# Designing a minibinder for a bacterial GNAT acetyltransferase

The target is a bacterial acetyltransferase of the GNAT family: MEEFMELTYKNIKEISQERLVDLFKSVEWESANYPAQLVQAIKNYGSVFSAWDNDKCVGLVASMDDSIMVAYVHYVLVNPQYQKYGIGKKLMQMMLEHYKDYHKVCLIGVNTAVGFYEHLGFEVNEKAKPMFYLNKNY

The starting minibinder is: NNITYENEDGKTITDEELDKYAEELLEAMKKKDEKAMDAVLDRAGEKLGYSPADRELLKKRFKKRDPGKMSLESVKMAILFFPQ

Here is the predicted structure of the unmutated complex.
């Protein structure tokens, strides 16, 4: 896989439904089952950074924020076929610089990704639990 | 791998070009040479299509930064996706 790959990094929020769905399906995320809602949700996020192999979206970091103090990083994903190119790290670095002057940047990391986030400077909050209210009719 | 960055206006900059701007800026910051800092940020801003108002905000942002606490990568990202 060490061929001459050209990667483009963008900060656009308008990403086509087809490209978003393809990316989310590549990591088997449930949001791919709601394509129109996903497109609109991404447009409304506080920041969106994406990685591209030509016209193929191969990575995404998307965060909600209050424009001043706190950001919540909701989507962090890289197409599994592209995970050897440092895409996740670069996207996270773009997001962290974007929020440099915010009080904090929060996320909920799966256990296997904790080391990745810790190398980026995140710290596990041992005094809190994530809490979800799931709307079962969605 | 060849890395390019593209903004909302379709302006592009390669990682190598951005490295050059960021290295020049970081050196000017370490010398506290505000004229050199402004000059490199004007060139980078023109490449990226930043408005004159955005260029002025970008210049003010870098005058507040401590170069001893910045990596080359953080300088590159601060130039590339400057928030208001």
């Amino acid at each position: 896989m060490e061929e001459f790959m050209e990667l483009t990094y963008k900060n656009i929020k308008e990403i086509s439904q087809e490209r978003l769905v393809d990316l989310f399906k590549s990591v088997e995320w449930e949001s791919a089952n709601y394509p129109a809602q996903l497109v609109q949700a991404i447009k409304n996020y506080g920041s969106v950074f994406s990685a591209w192999d030509n016209d193929k979206c191969v990575g995404l970091v998307a965060s909600m924020d209050d424009s001043i103090m706190v950001a919540y990083v909701h989507y962090v994903l890289v197409n599994p076929q592209y995970q050897k190119y440092g895409i996740g790290k670069k996207l996270m670095q773009m997001m962290l610089e974007h929020y440099k002057d915010y009080h904090k940047v929060c996320l909920i990391g799966v256990n296997t990704a904790v080391g990745f986030y810790e190398h980026l400077g995140f710290e596990v909050n041992e005094k809190a639990k994530p809490m979800f209210y799931l709307n079962k009719n969605y | 791998n060849n890395i390019t960055y593209e903004n909302e206006d379709g302006k592009t900059i390669t990682d190598e070009e951005l490295d050059k701007y960021a290295e020049e800026l970081l050196e000017a910051m370490k010398k506290k040479d505000e004229k050199a800092m402004d000059a490199v940020l004007d060139r980078a801003g023109e490449k990226l299509g930043y408005s004159p108002a955005d260029r002025e905000l970008l210049k003010k942002r870098f005058k507040k930064r401590d170069p001893g606490k910045m990596s080359l990568e953080s300088v590159k990202m601060a130039i590339l996706f400057f928030p208001q």

All structures and binding effects here are model predictions, so experiments might show something different.

1. What happens when the binder's Ile3 goes to Leu, Glu6 to Gln and Glu8 to Leu? Predicted affinity falls sharply, and the model cannot place the binder reliably. In the starting design, our baseline, Ile3 rests against the target's Tyr9, Glu6 forms a salt bridge with its Lys10, and Glu8 meets its Asn11 and Ile12. Neutral Gln cannot keep that bridge, which may contribute.

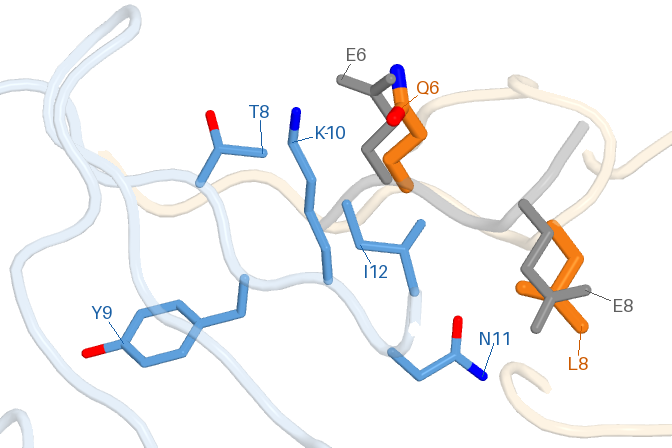
Glu6 to Gln and Glu8 to Leu near target Tyr9 through Ile12, with old side chains gray, new ones orange and target residues blue. In every panel, a dashed line is a polar contact in that particular model; the description keeps to bonds found in a majority of the models.

2. How about Tyr5 to Phe, Glu6 to Tyr and Ser74 to Asn? The variant is predicted to bind much worse, with no dependable structure. Phe lacks the hydroxyl that Tyr5 uses to hydrogen-bond to target Lys90, and Tyr lacks Glu6's charge. Ser74 only grazes the target.

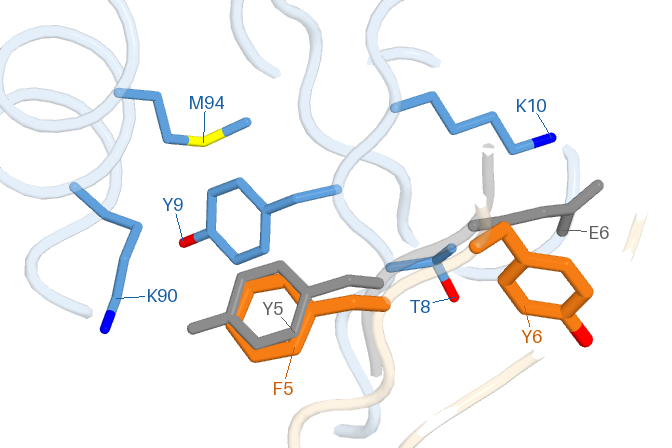
Glu6 to Tyr and Tyr5 to Phe, with target Tyr9, Lys10, Lys90 and Met94.

3. What do Ile3 to Asp, Glu8 to Trp and Phe81 to Leu do? Predicted affinity decreases. Asp3 hydrogen-bonds to the backbone of target Leu7, but binder Asn2 loses its backbone bonds to target Met5 and Leu7, suggesting that the paired strands fray. Trp8 hardly reaches the target, while Leu81 keeps target Phe49 and Met94 but trades Asn11 for Glu97.

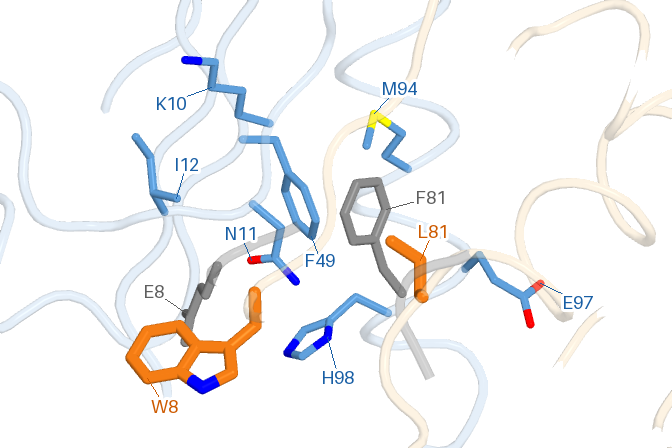
Phe81 to Leu and Glu8 to Trp, with target Asn11, Phe49, Met94 and Glu97.

4. What if Ile3 goes to Asn, Tyr5 to Phe and Glu6 to Phe? The modelled interaction gets far weaker, and the binder's position becomes uncertain. The mutations put a polar group where Ile3 lies against target Tyr9, and remove the groups that bond to target Lys90 and Lys10.

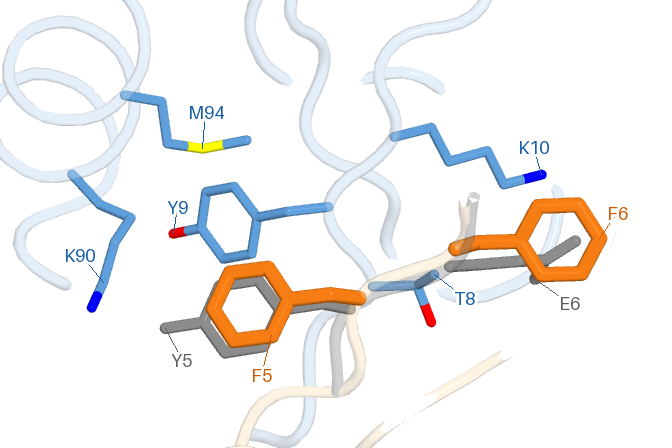
Glu6 to Phe and Tyr5 to Phe, with target Tyr9, Lys10 and Lys90.

5. And Thr4 to Arg, Glu6 to Ser and Glu73 to Asp? This variant is inferior by the score. Arg4 keeps its backbone pairing and gains a salt bridge with the target's Glu6. However, binder Ser6 and Asp73 give up the bridges to target Lys10 and Lys90, and Asn2 loses its backbone bond to target Met5, which together may outweigh the gain.

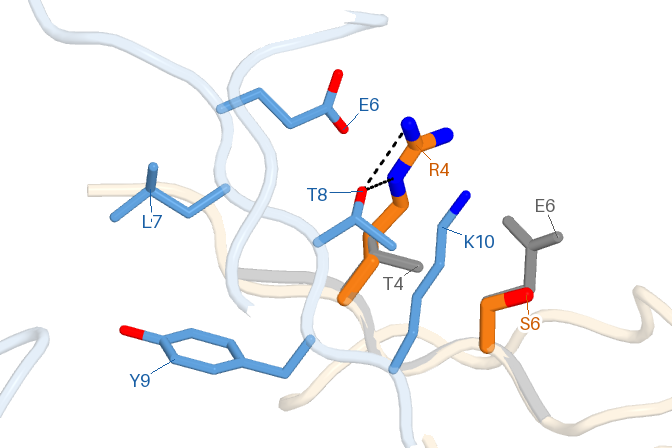
Thr4 to Arg and Glu6 to Ser, with target Glu6 through Lys10.

6. How do Asn2 to Leu, Thr4 to Asp and Tyr5 to Phe fare? Predicted affinity decreases steeply, and no trustworthy complex emerges. Asn2 and Thr4 pair with the target's strand through their backbones. Asp generally suits strands less than Thr does, so it may unsettle that pairing.

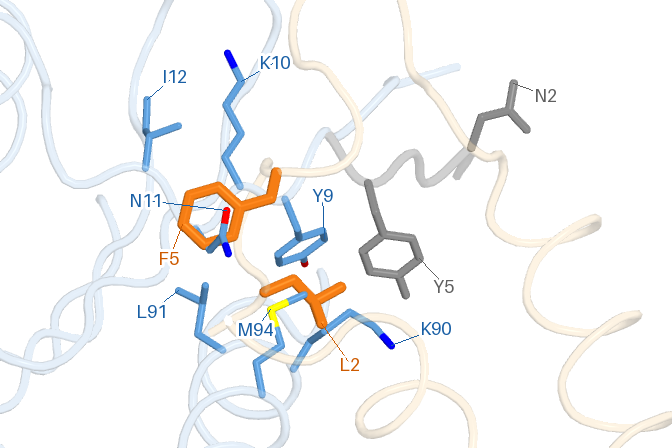
Asn2 to Leu and Tyr5 to Phe, laid onto the baseline's pose, with target Tyr9, Lys90 and Met94.

7. What comes of Asn2 to Arg and Ser74 to Glu? Predicted affinity rises, and this becomes the baseline. Arg2 retains the backbone bonds and adds a salt bridge with target Glu6, a plausible source of the gain. Glu74, like Ser before it, only skims target Glu97. Binder Phe82 also takes over from Phe81 against target Asn11, Phe49 and Met94.

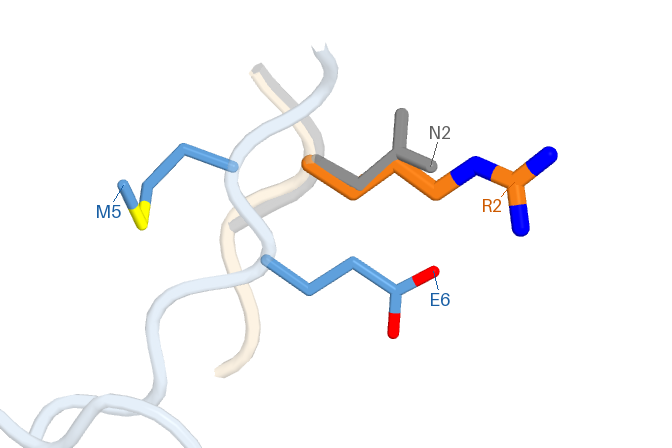
Asn2 to Arg, with target Met5 and Glu6.

8. What about Tyr5 to Phe, Arg65 to His and Phe82 to Leu? The modelled interaction gets much weaker. Phe5 stays against target Tyr9 and Lys90, without the hydrogen bond. His65 hydrogen-bonds to target Lys100 but drops the salt bridge to Glu97. Leu82 leaves the patch that Phe82 covered, and binder Phe81 recovers only Phe49 there.

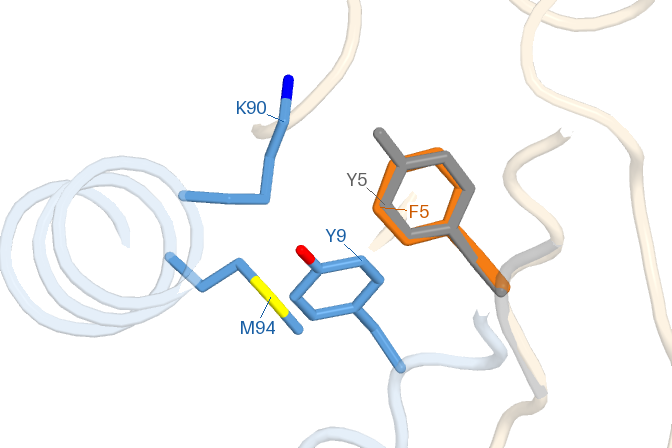
Tyr5 to Phe, with target Tyr9, Lys90 and Met94.

9. Where do Arg2 to Lys, Arg61 to Gln and Ala78 to Tyr lead? The variant is predicted to bind worse. Lys2, though positive, makes no salt bridge with target Glu6. Gln61 loses touch with target Lys100, and Tyr78 has less contact with target Glu97 than Ala did. Binder Arg65 also loses its bridge to Glu97, perhaps because the bulky ring disturbs the fit.

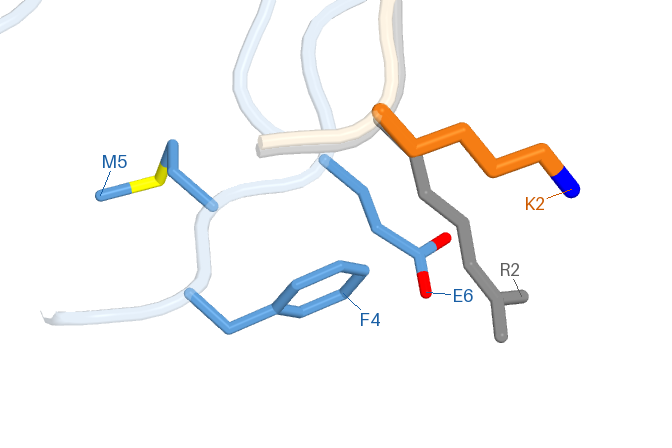
Arg2 to Lys, with target Phe4, Met5 and Glu6.

10. What follows from Asp15 to Ser and Glu73 to Asp? Predicted affinity falls a long way. Asp15 only brushes target Lys90, whereas Glu73 forms a salt bridge with it. Neither replacement holds a contact, and binder Tyr5 loses its hydrogen bond to that lysine too. As in variant 5, Asp73 seems too short to reach.

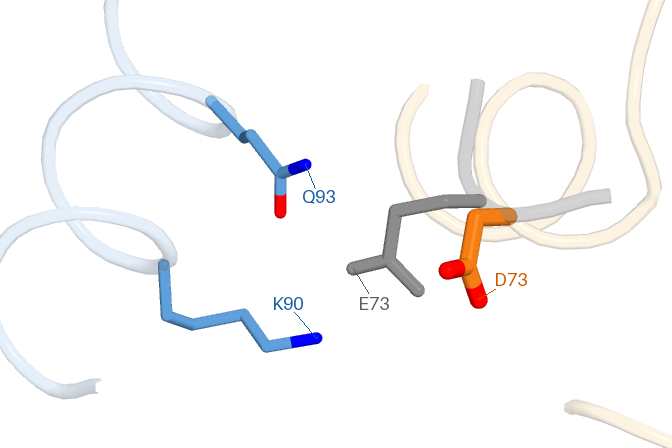
Glu73 to Asp, with target Lys90 and Gln93.

11. How does the binder respond to Glu8 to Gln, Met77 to Phe and Leu80 to Ala? Predicted affinity increases, and all three carry forward. Gln8 hydrogen-bonds with target Asn11, which Glu8 only grazed. Phe77 keeps Met77's contacts with target Gln93, Met94 and Glu97 and adds Lys90, its broad ring apparently suiting this helix face. Position 80 stays clear of the target. Binder Tyr5 loses its hydrogen bond to Lys90, so that bond looks dispensable.

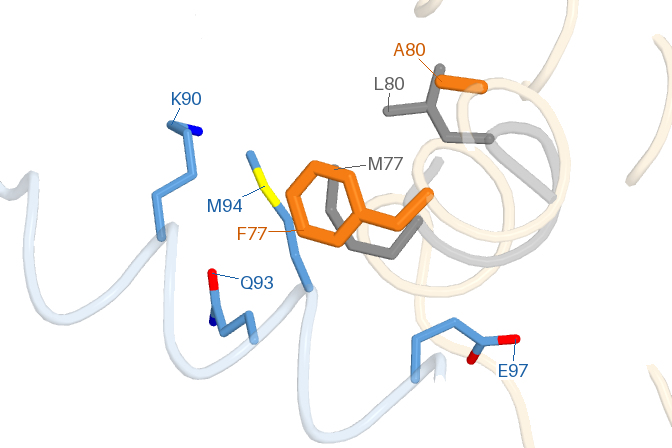
Met77 to Phe and Leu80 to Ala, with target Lys90, Gln93, Met94 and Glu97.

12. What is the effect of Thr4 to Trp, Phe77 to Glu and Phe81 to Ser? The variant is far inferior by the score, and its docking is unreliable. Both rings lie against target Met94 in the baseline, with Phe81 again covering Phe49. Polar replacements probably strip away that hydrophobic cover, though Trp4 in the paired strand could also matter.

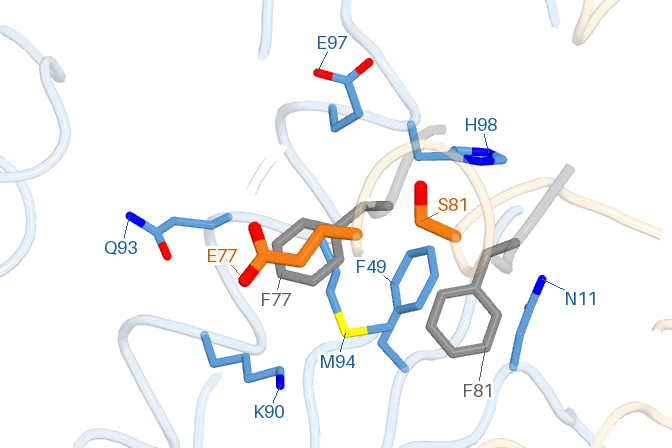
Phe81 to Ser and Phe77 to Glu, with target Phe49, Met94 and Glu97.

13. Suppose Arg61 goes to Gly, Ala78 to Glu and Phe81 to Val? Predicted binding is much worse. Glu78 gains a salt bridge with target Lys100 but sits beside the like-charged Glu97. The smaller Val81 keeps target Phe49 and Met94 while losing Lys10 and Asn11. Arg61 has little contact to lose, though Gly may loosen its helix.

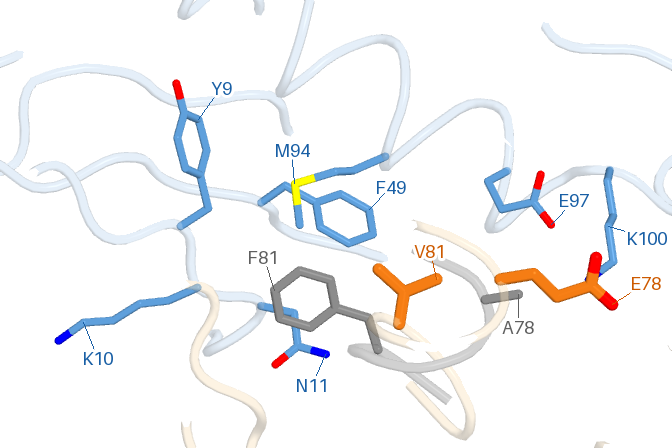
Phe81 to Val and Ala78 to Glu, with target Phe49, Met94, Glu97 and Lys100.

14. What results from Asp9 to Gly, Glu74 to Asp and Phe82 to Ala? The modelled interaction gets stronger, giving a new baseline. The contacts do not explain why. Binder positions 9 and 82 make no lasting contact before or after, and Asp74 remains near the like-charged target Glu97.

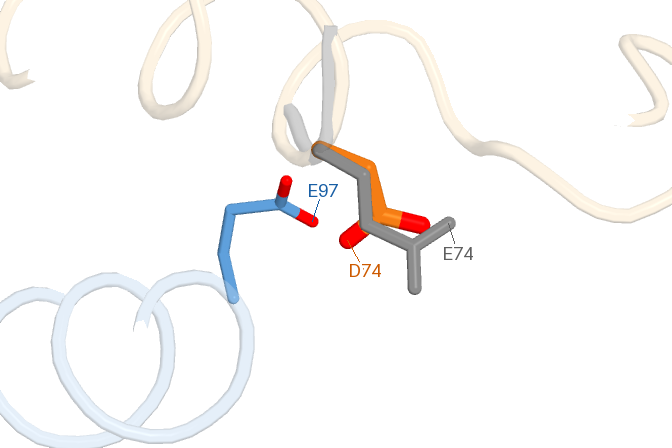
Glu74 to Asp, with target Glu97.

15. How about Ile3 to Leu with Tyr5 to Glu? Predicted affinity drops heavily, leaving the binding mode in doubt. Both original residues lean on target Tyr9, and Tyr5 also meets Met94. A carboxylate is probably a poor match for that largely nonpolar surface.

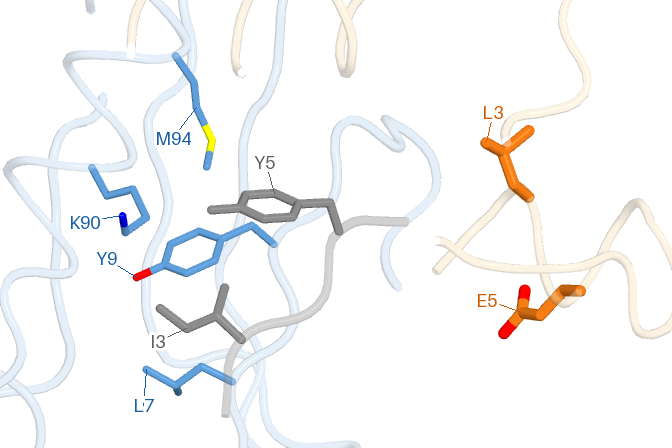
Tyr5 to Glu and Ile3 to Leu, laid onto the baseline's pose, with target Leu7, Tyr9 and Met94.

16. What if Ile3 goes to Leu, Tyr5 to His and Glu6 to Gln? The variant is predicted to bind far worse, again without a credible placement. His offers a smaller, more polar ring to target Tyr9 and Met94, and Gln removes the charge facing target Lys10. Leu3 recurs in these unplaced variants, but never alone, so its share is unknown.

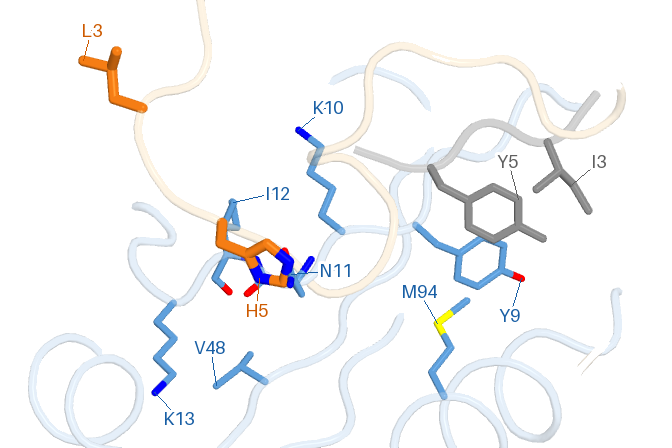
Tyr5 to His and Ile3 to Leu, laid onto the baseline's pose, with target Tyr9, Lys10 and Met94.

17. What do Thr4 to Val and Phe77 to Tyr bring? Predicted affinity is about the same, and the baseline stays. Val4, branched like Thr, preserves the backbone bonds to target Leu7 and Tyr9. Tyr77 covers the same target residues as Phe, with no hydrogen bond from its hydroxyl.

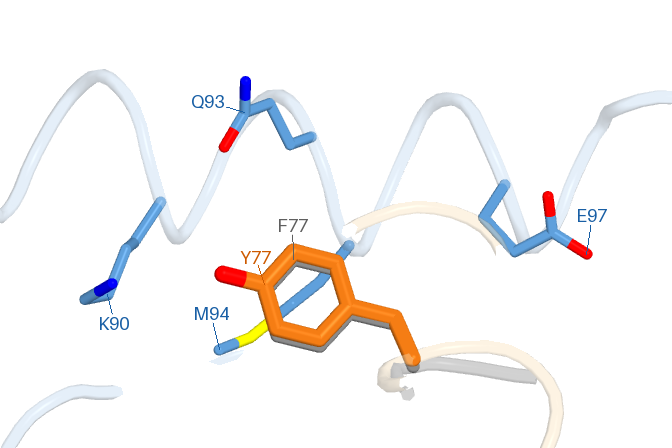
Phe77 to Tyr, with target Lys90, Gln93, Met94 and Glu97.

18. And Asn1 to Val, Tyr5 to Val and Asn7 to Leu? The modelled interaction gets far weaker, with no settled arrangement. Val cannot reproduce Asn1's side-chain hydrogen bond to the backbone of target Met5, and is probably too small to span target Tyr9 and Met94 as Tyr5 does. Asn7 is only marginally in contact.

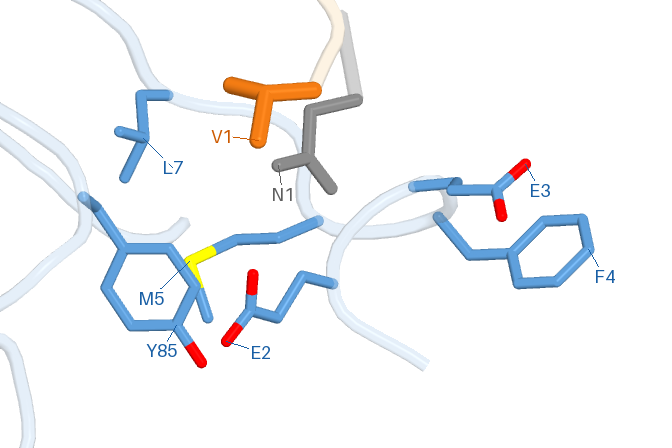
Asn1 to Val, with target Phe4, Met5, Leu7 and Tyr85.

The best design is variant 14, which is predicted to bind far better than the start and has a confidently modelled interface. It carries Asn2 to Arg, Glu8 to Gln, Asp9 to Gly, Ser74 to Asp, Met77 to Phe, Leu80 to Ala and Phe82 to Ala.

Its sequence is: NRITYENQGGKTITDEELDKYAEELLEAMKKKDEKAMDAVLDRAGEKLGYSPADRELLKKRFKKRDPGKMSLEDVKFAIAFAPQ

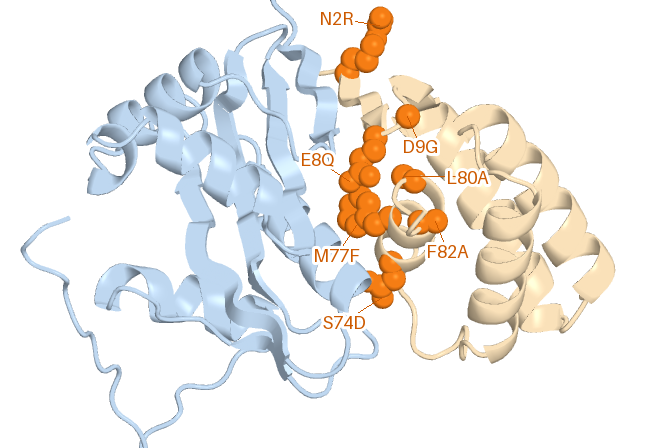
The final complex, with the target pale blue, the binder pale orange and side chains that differ from the start as orange spheres.

So what does this target want? Mutations always came in groups, so single-residue preferences are inferences. The predictions favor a binder strand that pairs with the backbone of target Met5, Leu7 and Tyr9. That strand does best with Arg2 near target Glu6, Ile3 and Tyr5 against target Tyr9, Thr or Val at position 4, and Glu6 facing target Lys10. Just beyond it, Gln8 offers hydrogen bonds to target Asn11.

They also favor aromatic cover around target Met94, from Phe or Tyr at binder position 77 and from Phe81, which reaches target Phe49 as well. Long charged side chains flank this patch, with binder Glu73 bridging to target Lys90 and Arg65 to target Glu97.

The changes to avoid, by these predictions, are replacing the binder's Ile3 or Tyr5, removing the charge from its Glu6, shortening Glu73, enlarging Ala78, and putting smaller or polar residues in place of Phe77 and Phe81.